Design review: a nanobody against a bacterial glutathione S-transferase

A tryptophan close to the C-terminal end of the target chain gives this site its character: a broad, greasy ring set in a loop, with helices on one side and a proline-rich tail on the other. The target is a glutathione S-transferase family protein from Pseudomonadota, a family best known for attaching glutathione to other molecules. The binder is a nanobody of 121 residues, numbered here straight along the chain rather than by an antibody scheme. Structures and outcomes alike were computed: each effect was read from a structure prediction model's view of the interface, and none has been tested at the bench.

Target sequence: MASETAGERAGPAADITLYFARYSRSFTPLWLLEELGVPYRLQRLSLKRGDQKTPRYRRVNPMGKVPALVDRDTVVTENPAICLYLADRYGYGVLAPEIADARRGPYLRWMVFSTAVFEPAIYLAEPPDPVAAAGRGWGDRATVIDTLEAVLRDGPWLLGEQFTAVDVMLGSLMSIALFNRRIPDPPAGFPAYDARLRARPAYQRAAAITWPLAPRGAGP
Starting binder sequence: EVQLVESGGGLVQPGGSLRLSCAASGSNGNFIVQAWYRQAPGKGRELVAGITWQDFIEYADSVKGRFTISRDNAKNTLYLQMNSLRPEDTAVYYCAFVDMFGEGDPGDEYWGQGTLVTVSS

In silico complex, binder last:
Amino acid sequence: MASETAGERAGPAADITLYFARYSRSFTPLWLLEELGVPYRLQRLSLKRGDQKTPRYRRVNPMGKVPALVDRDTVVTENPAICLYLADRYGYGVLAPEIADARRGPYLRWMVFSTAVFEPAIYLAEPPDPVAAAGRGWGDRATVIDTLEAVLRDGPWLLGEQFTAVDVMLGSLMSIALFNRRIPDPPAGFPAYDARLRARPAYQRAAAITWPLAPRGAGP
Amino acid sequence: EVQLVESGGGLVQPGGSLRLSCAASGSNGNFIVQAWYRQAPGKGRELVAGITWQDFIEYADSVKGRFTISRDNAKNTLYLQMNSLRPEDTAVYYCAFVDMFGEGDPGDEYWGQGTLVTVSS
Repeated sequence: MASETAGERAGPAADITLYFARYSRSFTPLWLLEELGVPYRLQRLSLKRGDQKTPRYRRVNPMGKVPALVDRDTVVTENPAICLYLADRYGYGVLAPEIADARRGPYLRWMVFSTAVFEPAIYLAEPPDPVAAAGRGWGDRATVIDTLEAVLRDGPWLLGEQFTAVDVMLGSLMSIALFNRRIPDPPAGFPAYDARLRARPAYQRAAAITWPLAPRGAGP
Repeated sequence: EVQLVESGGGLVQPGGSLRLSCAASGSNGNFIVQAWYRQAPGKGRELVAGITWQDFIEYADSVKGRFTISRDNAKNTLYLQMNSLRPEDTAVYYCAFVDMFGEGDPGDEYWGQGTLVTVSS
């Protein structure tokens, strides 16, 4: 469904800089930019040198972390927010369901779930007792895993047939969680989903930039 | 401290085969990049073959079809099977591993000391 009037009116003049570090969660927005096919520049930071902690960088991202996105005068930090911003601005209706789409609610849910529920569940220790567990907003690990397994059973993507930015966000976390064995004996749907993600050419291009085979510094 | 030890180099006739191994010790971490590089006399270091944690593999054009990279994650060991060796493959071969500890950039790079491969007619 092409909308020439919307495209003409919104014709976004991309002026995107991604503040980025190799071997980092910067992979997520880099992958999304590759899926979108929009021009962008990379401003590489060295986390070992502390580039992210300088006053100059902290004016871009007060948290002192990568990634951060700057699009003309708009600054967006936090991976889910960056994904939402980019997909709405440059992939509306294609990589983001439209606001009126029935899938918009689940899309937002899985976007927030990725970093507020899934990531803490797989990296933080389980609470020692039910009272401590009740005080956490992300639930328990088994329930989180079961919830994801159920939605991926209906795949191939989180929203069904439409690949969207939420697959980029949650998929990035899934890929590294499986690699780091943070999900012992994962449901079969998890490696299958990961394989579908890794087969995408945009994923592969972003991975080559984020995890280059060439050495970064002086070797022997 | 992570240490990489290469082995399997040596003298071989053209057309012969060698299998290089690179064993990592001193780490319980996972490696996100594992690669073989070589440096021939008077030349710069070049990528020979590499494999990423996503199992994406790249070969230098000069070795495609003759060399095969593989790994055994249980042993933290990277391999390079080198077939149909040529005199121009003569070089010191290095392995390099990058780990994924911490958020962001300090994926530390580790290099072996190298193993010499000589292909001589």

The tryptophan is W211 of the target. In the starting model, binder residues I32 and V33 (CDR1) and W53 and Q54 (CDR2) all rested against it. CDR2 also reached target residues R198, Y203 and L213, with F56 lying over the helix that carries Y203, Q204 and A207. CDR3 faced the other end of the site, around target Y23 and K48, while framework residues Y37, R45 and W111 lined the target's tail from A214 to P220.

1. The first candidate carried G50R. G50 sits in CDR2, where it made only slight contact with target L213. Due to this replacement, the interaction was predicted to be severely undermined. The model gave no trustworthy placement for R50, so its new contacts cannot be described. A likely reason is size: a long, charged side chain replaced a residue that has none, beside a hydrophobic leucine.

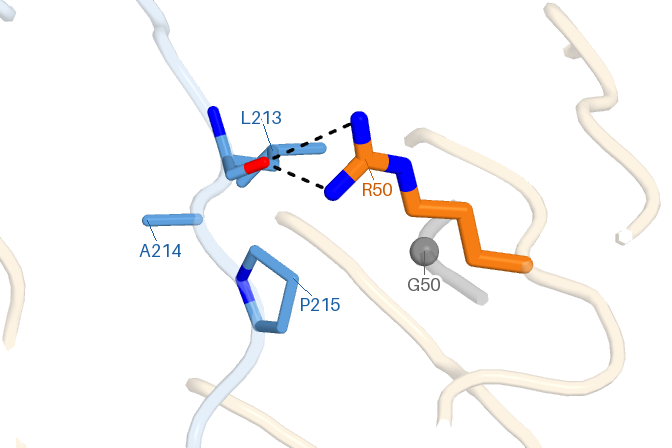
Close-up of G50R near L213, A214 and P215 of the target, with the old side chain in gray, the new one in orange and target residues in blue. The close-ups each come from a single predicted structure, whose polar contacts are dashed; a bond that most other predictions lack is treated as absent in the text.

2. The next candidate combined F31Y in CDR1, T52S and D55L in CDR2, and G104R in CDR3. F31 had brushed target F179, T52 had rested on L213, D55 had formed a salt bridge with R198, and G104 had grazed Y23, S24 and L47. This variant of the binder was predicted to lose affinity. Y31 still made only light contact, now with F179 and N180, and S52 kept its hold on L213. L55 merely skimmed R198, and R104 found no lasting partner. The lost charge pair at R198 may have contributed, but four replacements came together and none can be blamed alone.

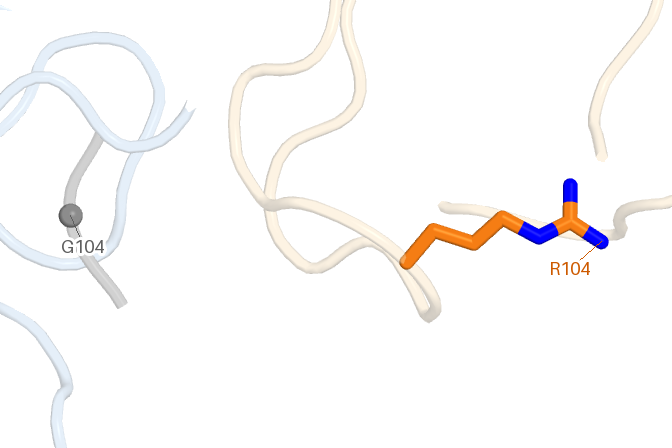
Close-up of G104R, with the old binder laid onto the new pose and no target residue close enough to be drawn.

3. F31D and G50P were tried together on the best design so far, still the starting one. F31 lightly touched target F179, and G50 lightly touched L213. The pair seemed, by prediction, to diminish affinity sharply. Neither new side chain was placed reliably. Proline is rigid and aspartate brings charge to a spot beside an aromatic ring, so either could have done harm; the pairing leaves their shares unresolved.

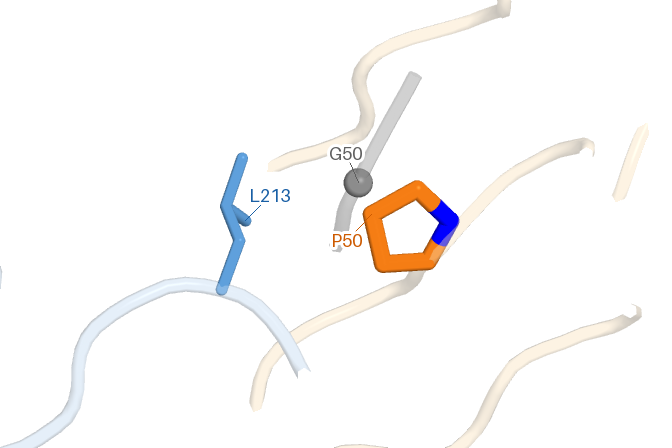
Close-up of G50P with L213 of the target.

4. This candidate paired N30A in CDR1 with D55L in CDR2. N30 had rested on target F179 and hydrogen-bonded to R181, while D55 had held R198 through a salt bridge. Put simply, the two replacements were predicted to make this binder stick to the target far less tightly. The modelled position of the changed residues was too uncertain to read contacts from. Both replacements removed polar groups that had target partners, which is a plausible cause, though not one that can be divided between them.

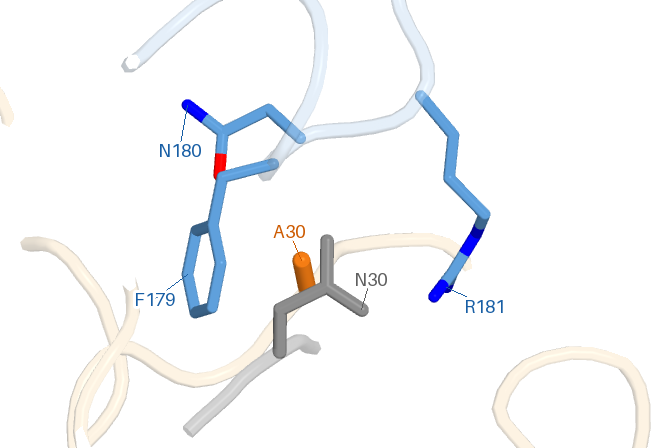
Close-up of N30A with F179, N180 and R181 of the target.

5. Four replacements followed: G50P in CDR2, with E103D, D105E and G107N in CDR3. G50 had brushed target L213, E103 had brushed R25, and D105 had come near R22, Y23, L45 and S46. G107 had offered its backbone to R216 in a hydrogen bond. With all four in place, binding to the target was predicted to be much weaker than for the best design so far. No dependable contacts could be assigned to the new residues. The acidic swaps kept their charge, so G50P may have weighed more, but this candidate could not isolate it.

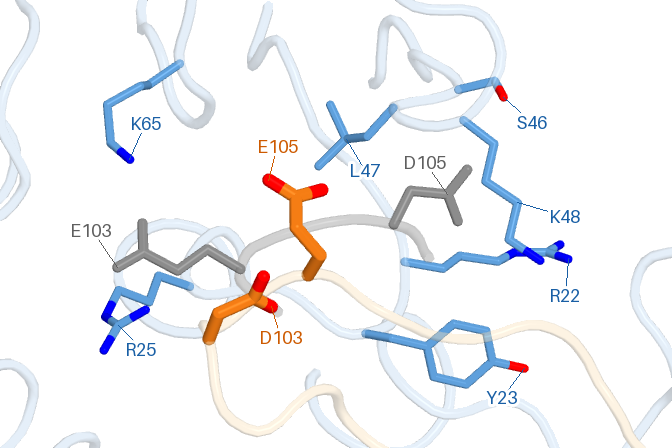
Close-up of D105E and E103D, with the variant laid onto the earlier design's pose, near R22, Y23, R25, S46, L47, K48 and K65 of the target.

6. V33Y was tested alone. V33, in CDR1, rested on both W211 and L213 of the target. Status of V33Y: predicted affinity greatly diminished versus the best design so far. The tyrosine could not be placed with confidence. Its bulk is the likely problem, since a compact side chain had already been in contact with two large hydrophobic residues there.

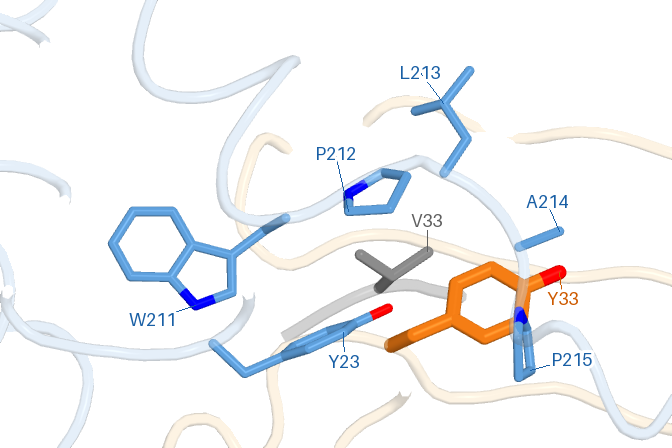
Close-up of V33Y with Y23, W211, P212, L213, A214 and P215 of the target.

7. W53F was another single replacement. W53, in CDR2, lay against target residues S175, I176, F179 and W211. Due to W53F, the predicted interaction was essentially undisturbed, so the best design so far stayed as it was. F53 kept I176, F179 and W211 but gave up S175, and the salt bridge between binder E109 and target R216 disappeared. A smaller aromatic ring apparently still satisfied this hydrophobic patch.

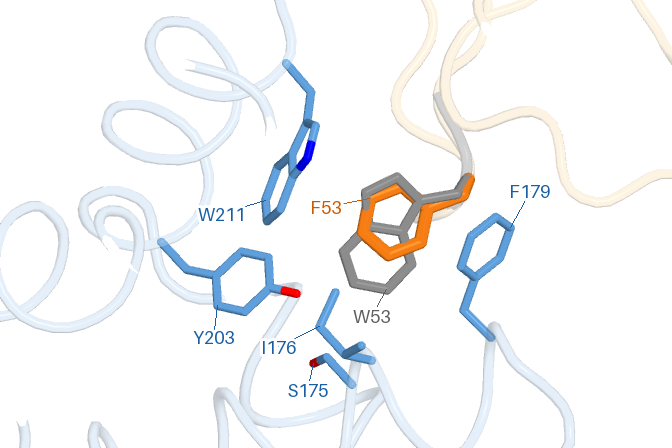
Close-up of W53F with S175, I176, F179, Y203 and W211 of the target.

8. This candidate joined W53M in CDR2 to M100G, G104P and P106I in CDR3. W53 covered target S175, I176, F179 and W211, and M100 also rested on I176. G104 grazed Y23, S24 and L47, while P106 grazed L47 and K48. The variant was predicted to lose affinity. None of the four new residues had a position firm enough to interpret. Losing the aromatic ring at 53 and the side chain at 100 would thin the hydrophobic cover, a possible reason that the combination cannot prove.

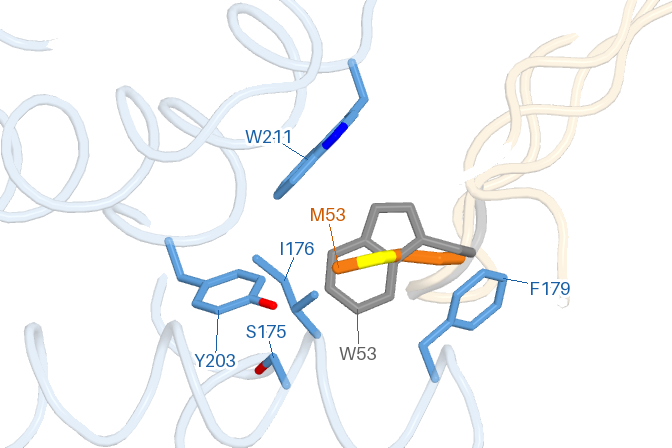
Close-up of W53M with S175, I176, F179, Y203 and W211 of the target.

9. E103Q and G107S, both in CDR3, came next. E103 had made slight contact with target R25, and G107 had a backbone hydrogen bond to R216. The pair seemed, by prediction, to leave affinity roughly intact, and neither replacement was carried forward. Q103 stayed loosely near Y23 and R25, S107 only skimmed K48, and binder R45 no longer rested on G219. The original contacts at 103 were slight, which may be why removing its charge mattered little here.

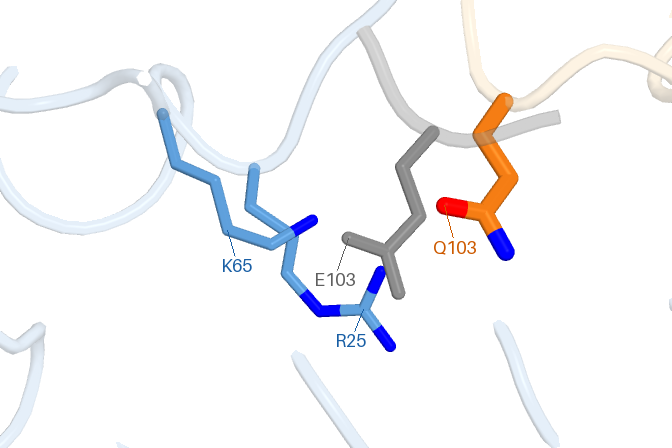
Close-up of E103Q with R25 and K65 of the target.

10. I32K in CDR1, W53L and E58V in CDR2, and G104Y in CDR3 were combined. I32 had rested on target Y23, F179 and W211; W53 on S175, I176, F179 and W211; E58 on L213. G104 had come only marginally close to Y23, S24 and L47. Put simply, this set was predicted to make the binder stick to the target much less tightly. The changed residues had no reliable modelled positions. Placing a charged lysine among aromatic residues is a likely fault, but its effect was not separated from the other three.

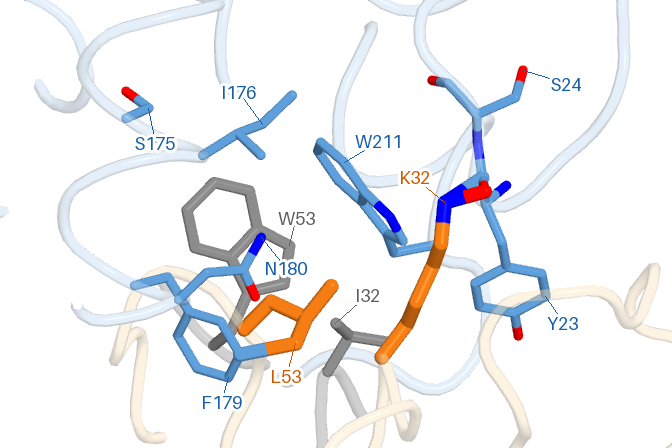
Close-up of W53L and I32K with Y23, S24, S175, I176, F179, N180 and W211 of the target.

11. Q54W stood alone. Q54, in CDR2, had a backbone hydrogen bond to target R198 and also rested on R198, Y203 and W211. With Q54W in place, binding to the target was predicted to be about the same as for the best design so far, which remained unchanged. W54 covered R198, A207, A208 and W211. In exchange, N30 lost its hydrogen bond to R181, and F56 lost its contacts with R198 and Y203. The larger ring's new hydrophobic contacts probably offset those losses.

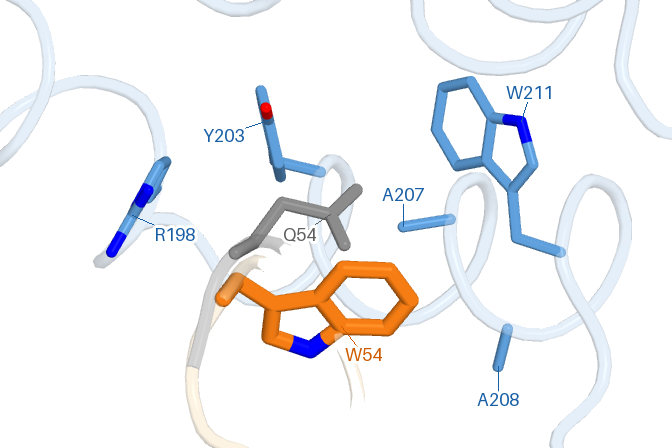
Close-up of Q54W with R198, Y203, A207, A208 and W211 of the target.

12. D99I and P106Y changed two CDR3 positions. D99 had no lasting contact with the target, whereas P106 had skimmed L47 and K48. Status of the pair: predicted affinity improved over the best design so far, and both replacements were carried forward. I99 still had no steady partner, but Y106 settled against L47 and K48. Binder R45 gained a hydrogen bond to the backbone of A218, while D55 lost its salt bridge with R198. The larger aromatic side chain at 106 is a reasonable explanation, although D99I was never tested apart from it.

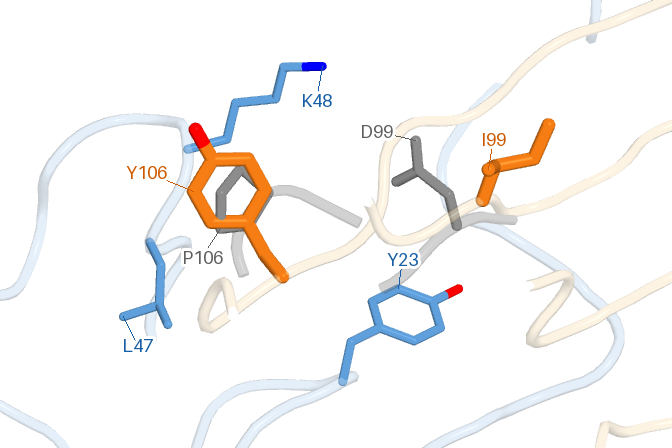
Close-up of P106Y and D99I with Y23, L47 and K48 of the target.

13. On this new background, E103S and D108F were tried in CDR3. E103 now rested on target Y123 and formed a salt bridge with R182, while D108 formed one with K48. Due to the two replacements, the interaction was predicted to be undermined. S103 made a backbone hydrogen bond to R25, but F108 had no steady contact. V33 also came away from W211, and Y37 lost its hydrogen bond to the backbone of L213. The loss of two opposite-charge pairs is the likely reason, with their separate weights unknown.

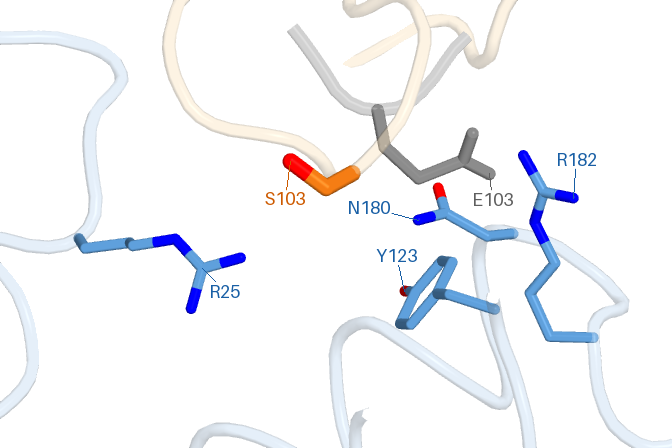
Close-up of E103S with R25, Y123, N180 and R182 of the target.

14. This candidate brought together N30T in CDR1, I51W and W53F in CDR2, and D108M in CDR3. N30 rested on target F179 and hydrogen-bonded to N180; I51 barely met L213; W53 covered S175, I176, F179 and W211; D108 paired with K48. The variant was predicted to lose a great deal of affinity. Yet T30 touched N180, W51 reached F179, F53 kept all four of W53's partners, and M108 lay against K48. E103, G104 and G107 even gained backbone hydrogen bonds, the first two to R25 and the last to Y23. Contacts from V33 to W211, R45 to A218 and F56 to Y203 were lost. These changes do not account for so large a drop.

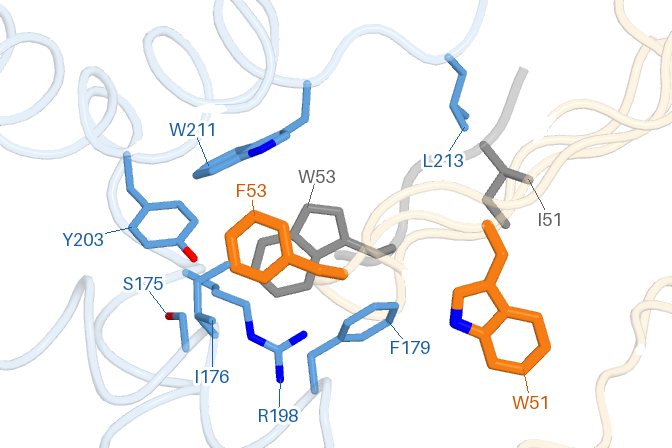
Close-up of W53F and I51W with S175, I176, F179, R198, Y203, W211 and L213 of the target.

15. I32L was a single replacement in CDR1. I32 rested on target Y23, F179 and W211. I32L seemed, by prediction, to enhance affinity, and it joined D99I and P106Y in the best design so far. L32 kept F179 and W211 but left Y23. Elsewhere, L47 met A214, and M100 met I176 and F179. N30 lost its hydrogen bond to N180, R45 its bond to A218, and Q54 its contact with W211. Leucine has the same size and greasiness as isoleucine but a different shape, which may have let neighboring residues settle better.

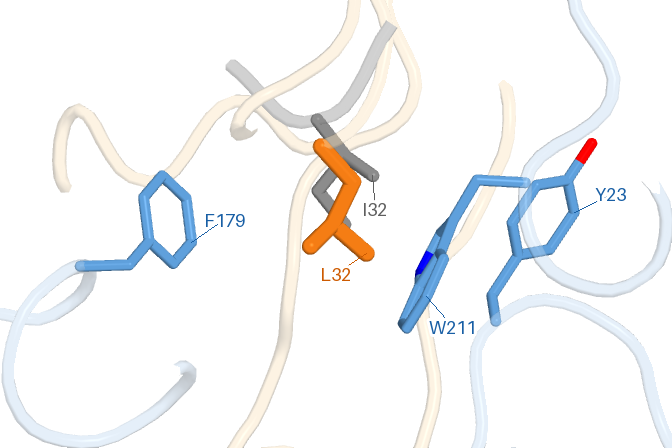
Close-up of I32L with Y23, F179 and W211 of the target.

16. M100R was tried alone in CDR3. M100 rested on target I176, F179 and N180. Put simply, M100R was predicted to make this binder stick to the target much as before, and it was not kept. R100 hydrogen-bonded to N180 in place of the hydrophobic contacts. N30 also gained a hydrogen bond to N180, L32 returned to Y23, and Q54 regained its backbone bond to R198. L47 lost A214, and W53 lost R198. Polar gains seem to have balanced the hydrophobic losses.

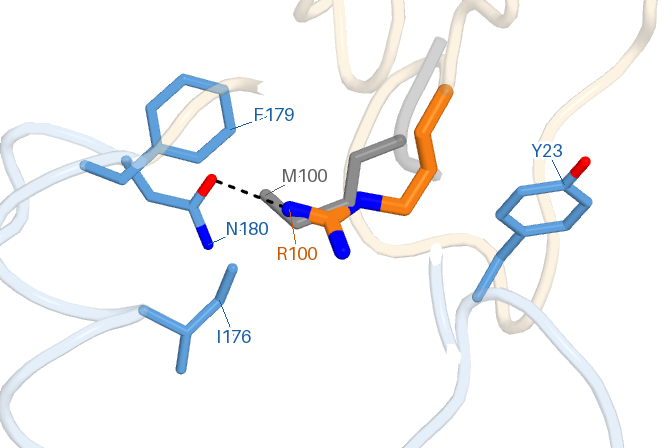
Close-up of M100R with Y23, I176, F179 and N180 of the target.

17. The last candidate combined N30S in CDR1, E58K in CDR2, and G107A and E109D in CDR3. N30 rested on target F179 and N180, E58 on L213, and G107 only lightly on Y23, while E109 hydrogen-bonded to Y23. With the four in place, binding to the target was predicted to be stronger than for the best design so far, and all four were carried forward. S30 kept F179 and hydrogen-bonded to N180, K58 stayed on L213, and A107 settled on Y23. D109 lost its steady contact. L32 moved from F179 to Y23, Q54 regained W211, and M100 left I176 and F179. The small methyl group at 107 may have helped at Y23, but no single replacement can claim the gain.

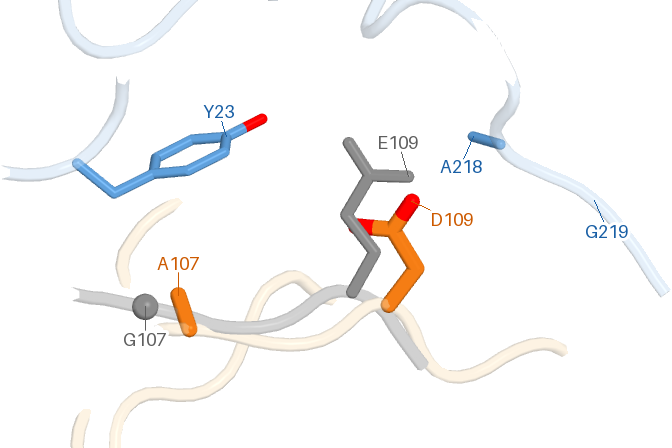
Close-up of E109D and G107A with Y23, A218 and G219 of the target.

The overall best design was therefore this last one, carrying N30S, I32L, E58K, D99I, P106Y, G107A and E109D. It was predicted to bind far more strongly than the starting design, and its modelled interface was confident.

Final binder sequence: EVQLVESGGGLVQPGGSLRLSCAASGSNGSFLVQAWYRQAPGKGRELVAGITWQDFIKYADSVKGRFTISRDNAKNTLYLQMNSLRPEDTAVYYCAFVIMFGEGDYADDYWGQGTLVTVSS

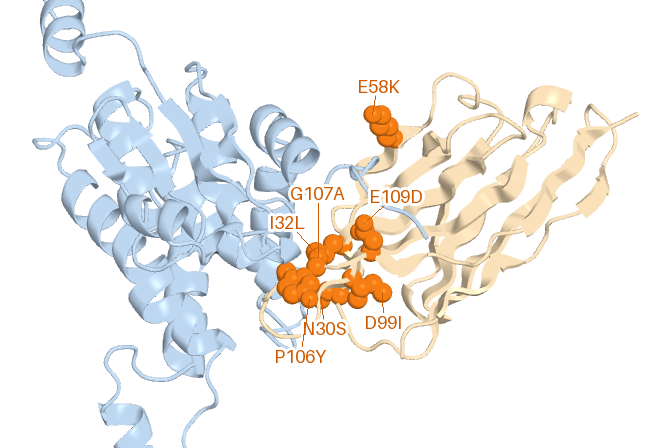
The whole final complex, with the target in pale blue, the binder in pale orange and the side chains that differ from the start as orange spheres.

What this target wants from a binder, as far as the predictions go, is a hydrophobic core around W211 with polar and charged contacts at its edges. At 32 they favored leucine over isoleucine, and the one candidate with lysine there fared badly, though in company. At 33 they favored compact valine over tyrosine. At 53 an aromatic side chain looked safest: phenylalanine alone matched tryptophan, while methionine and leucine appeared only in weakened combinations. Position 54 accepted glutamine or tryptophan. F56 covered the helix around Y203 in the final model, but no replacement tested it.

Glycine was the prudent choice at 50, since arginine alone and proline in two combinations accompanied large losses. At 30, a small polar residue able to reach N180 suited the final design. Serine arrived in a winning group, whereas alanine and threonine came in losing ones, so the preference is tentative.

Toward Y23 and K48, the predictions favored tyrosine at 106, tentatively alanine at 107, and an acidic residue at 108 facing K48. Glutamate at 103 paired with R182 in the final model, though its value was never isolated. The salt bridge from D55 to R198 appeared dispensable, because affinity was predicted to rise even as it vanished. M100 tolerated arginine, so that position seemed flexible. The main things to avoid were bulk at 33 and 50, and, with less certainty, charge at 32 or the loss of the acidic groups facing K48 and R182.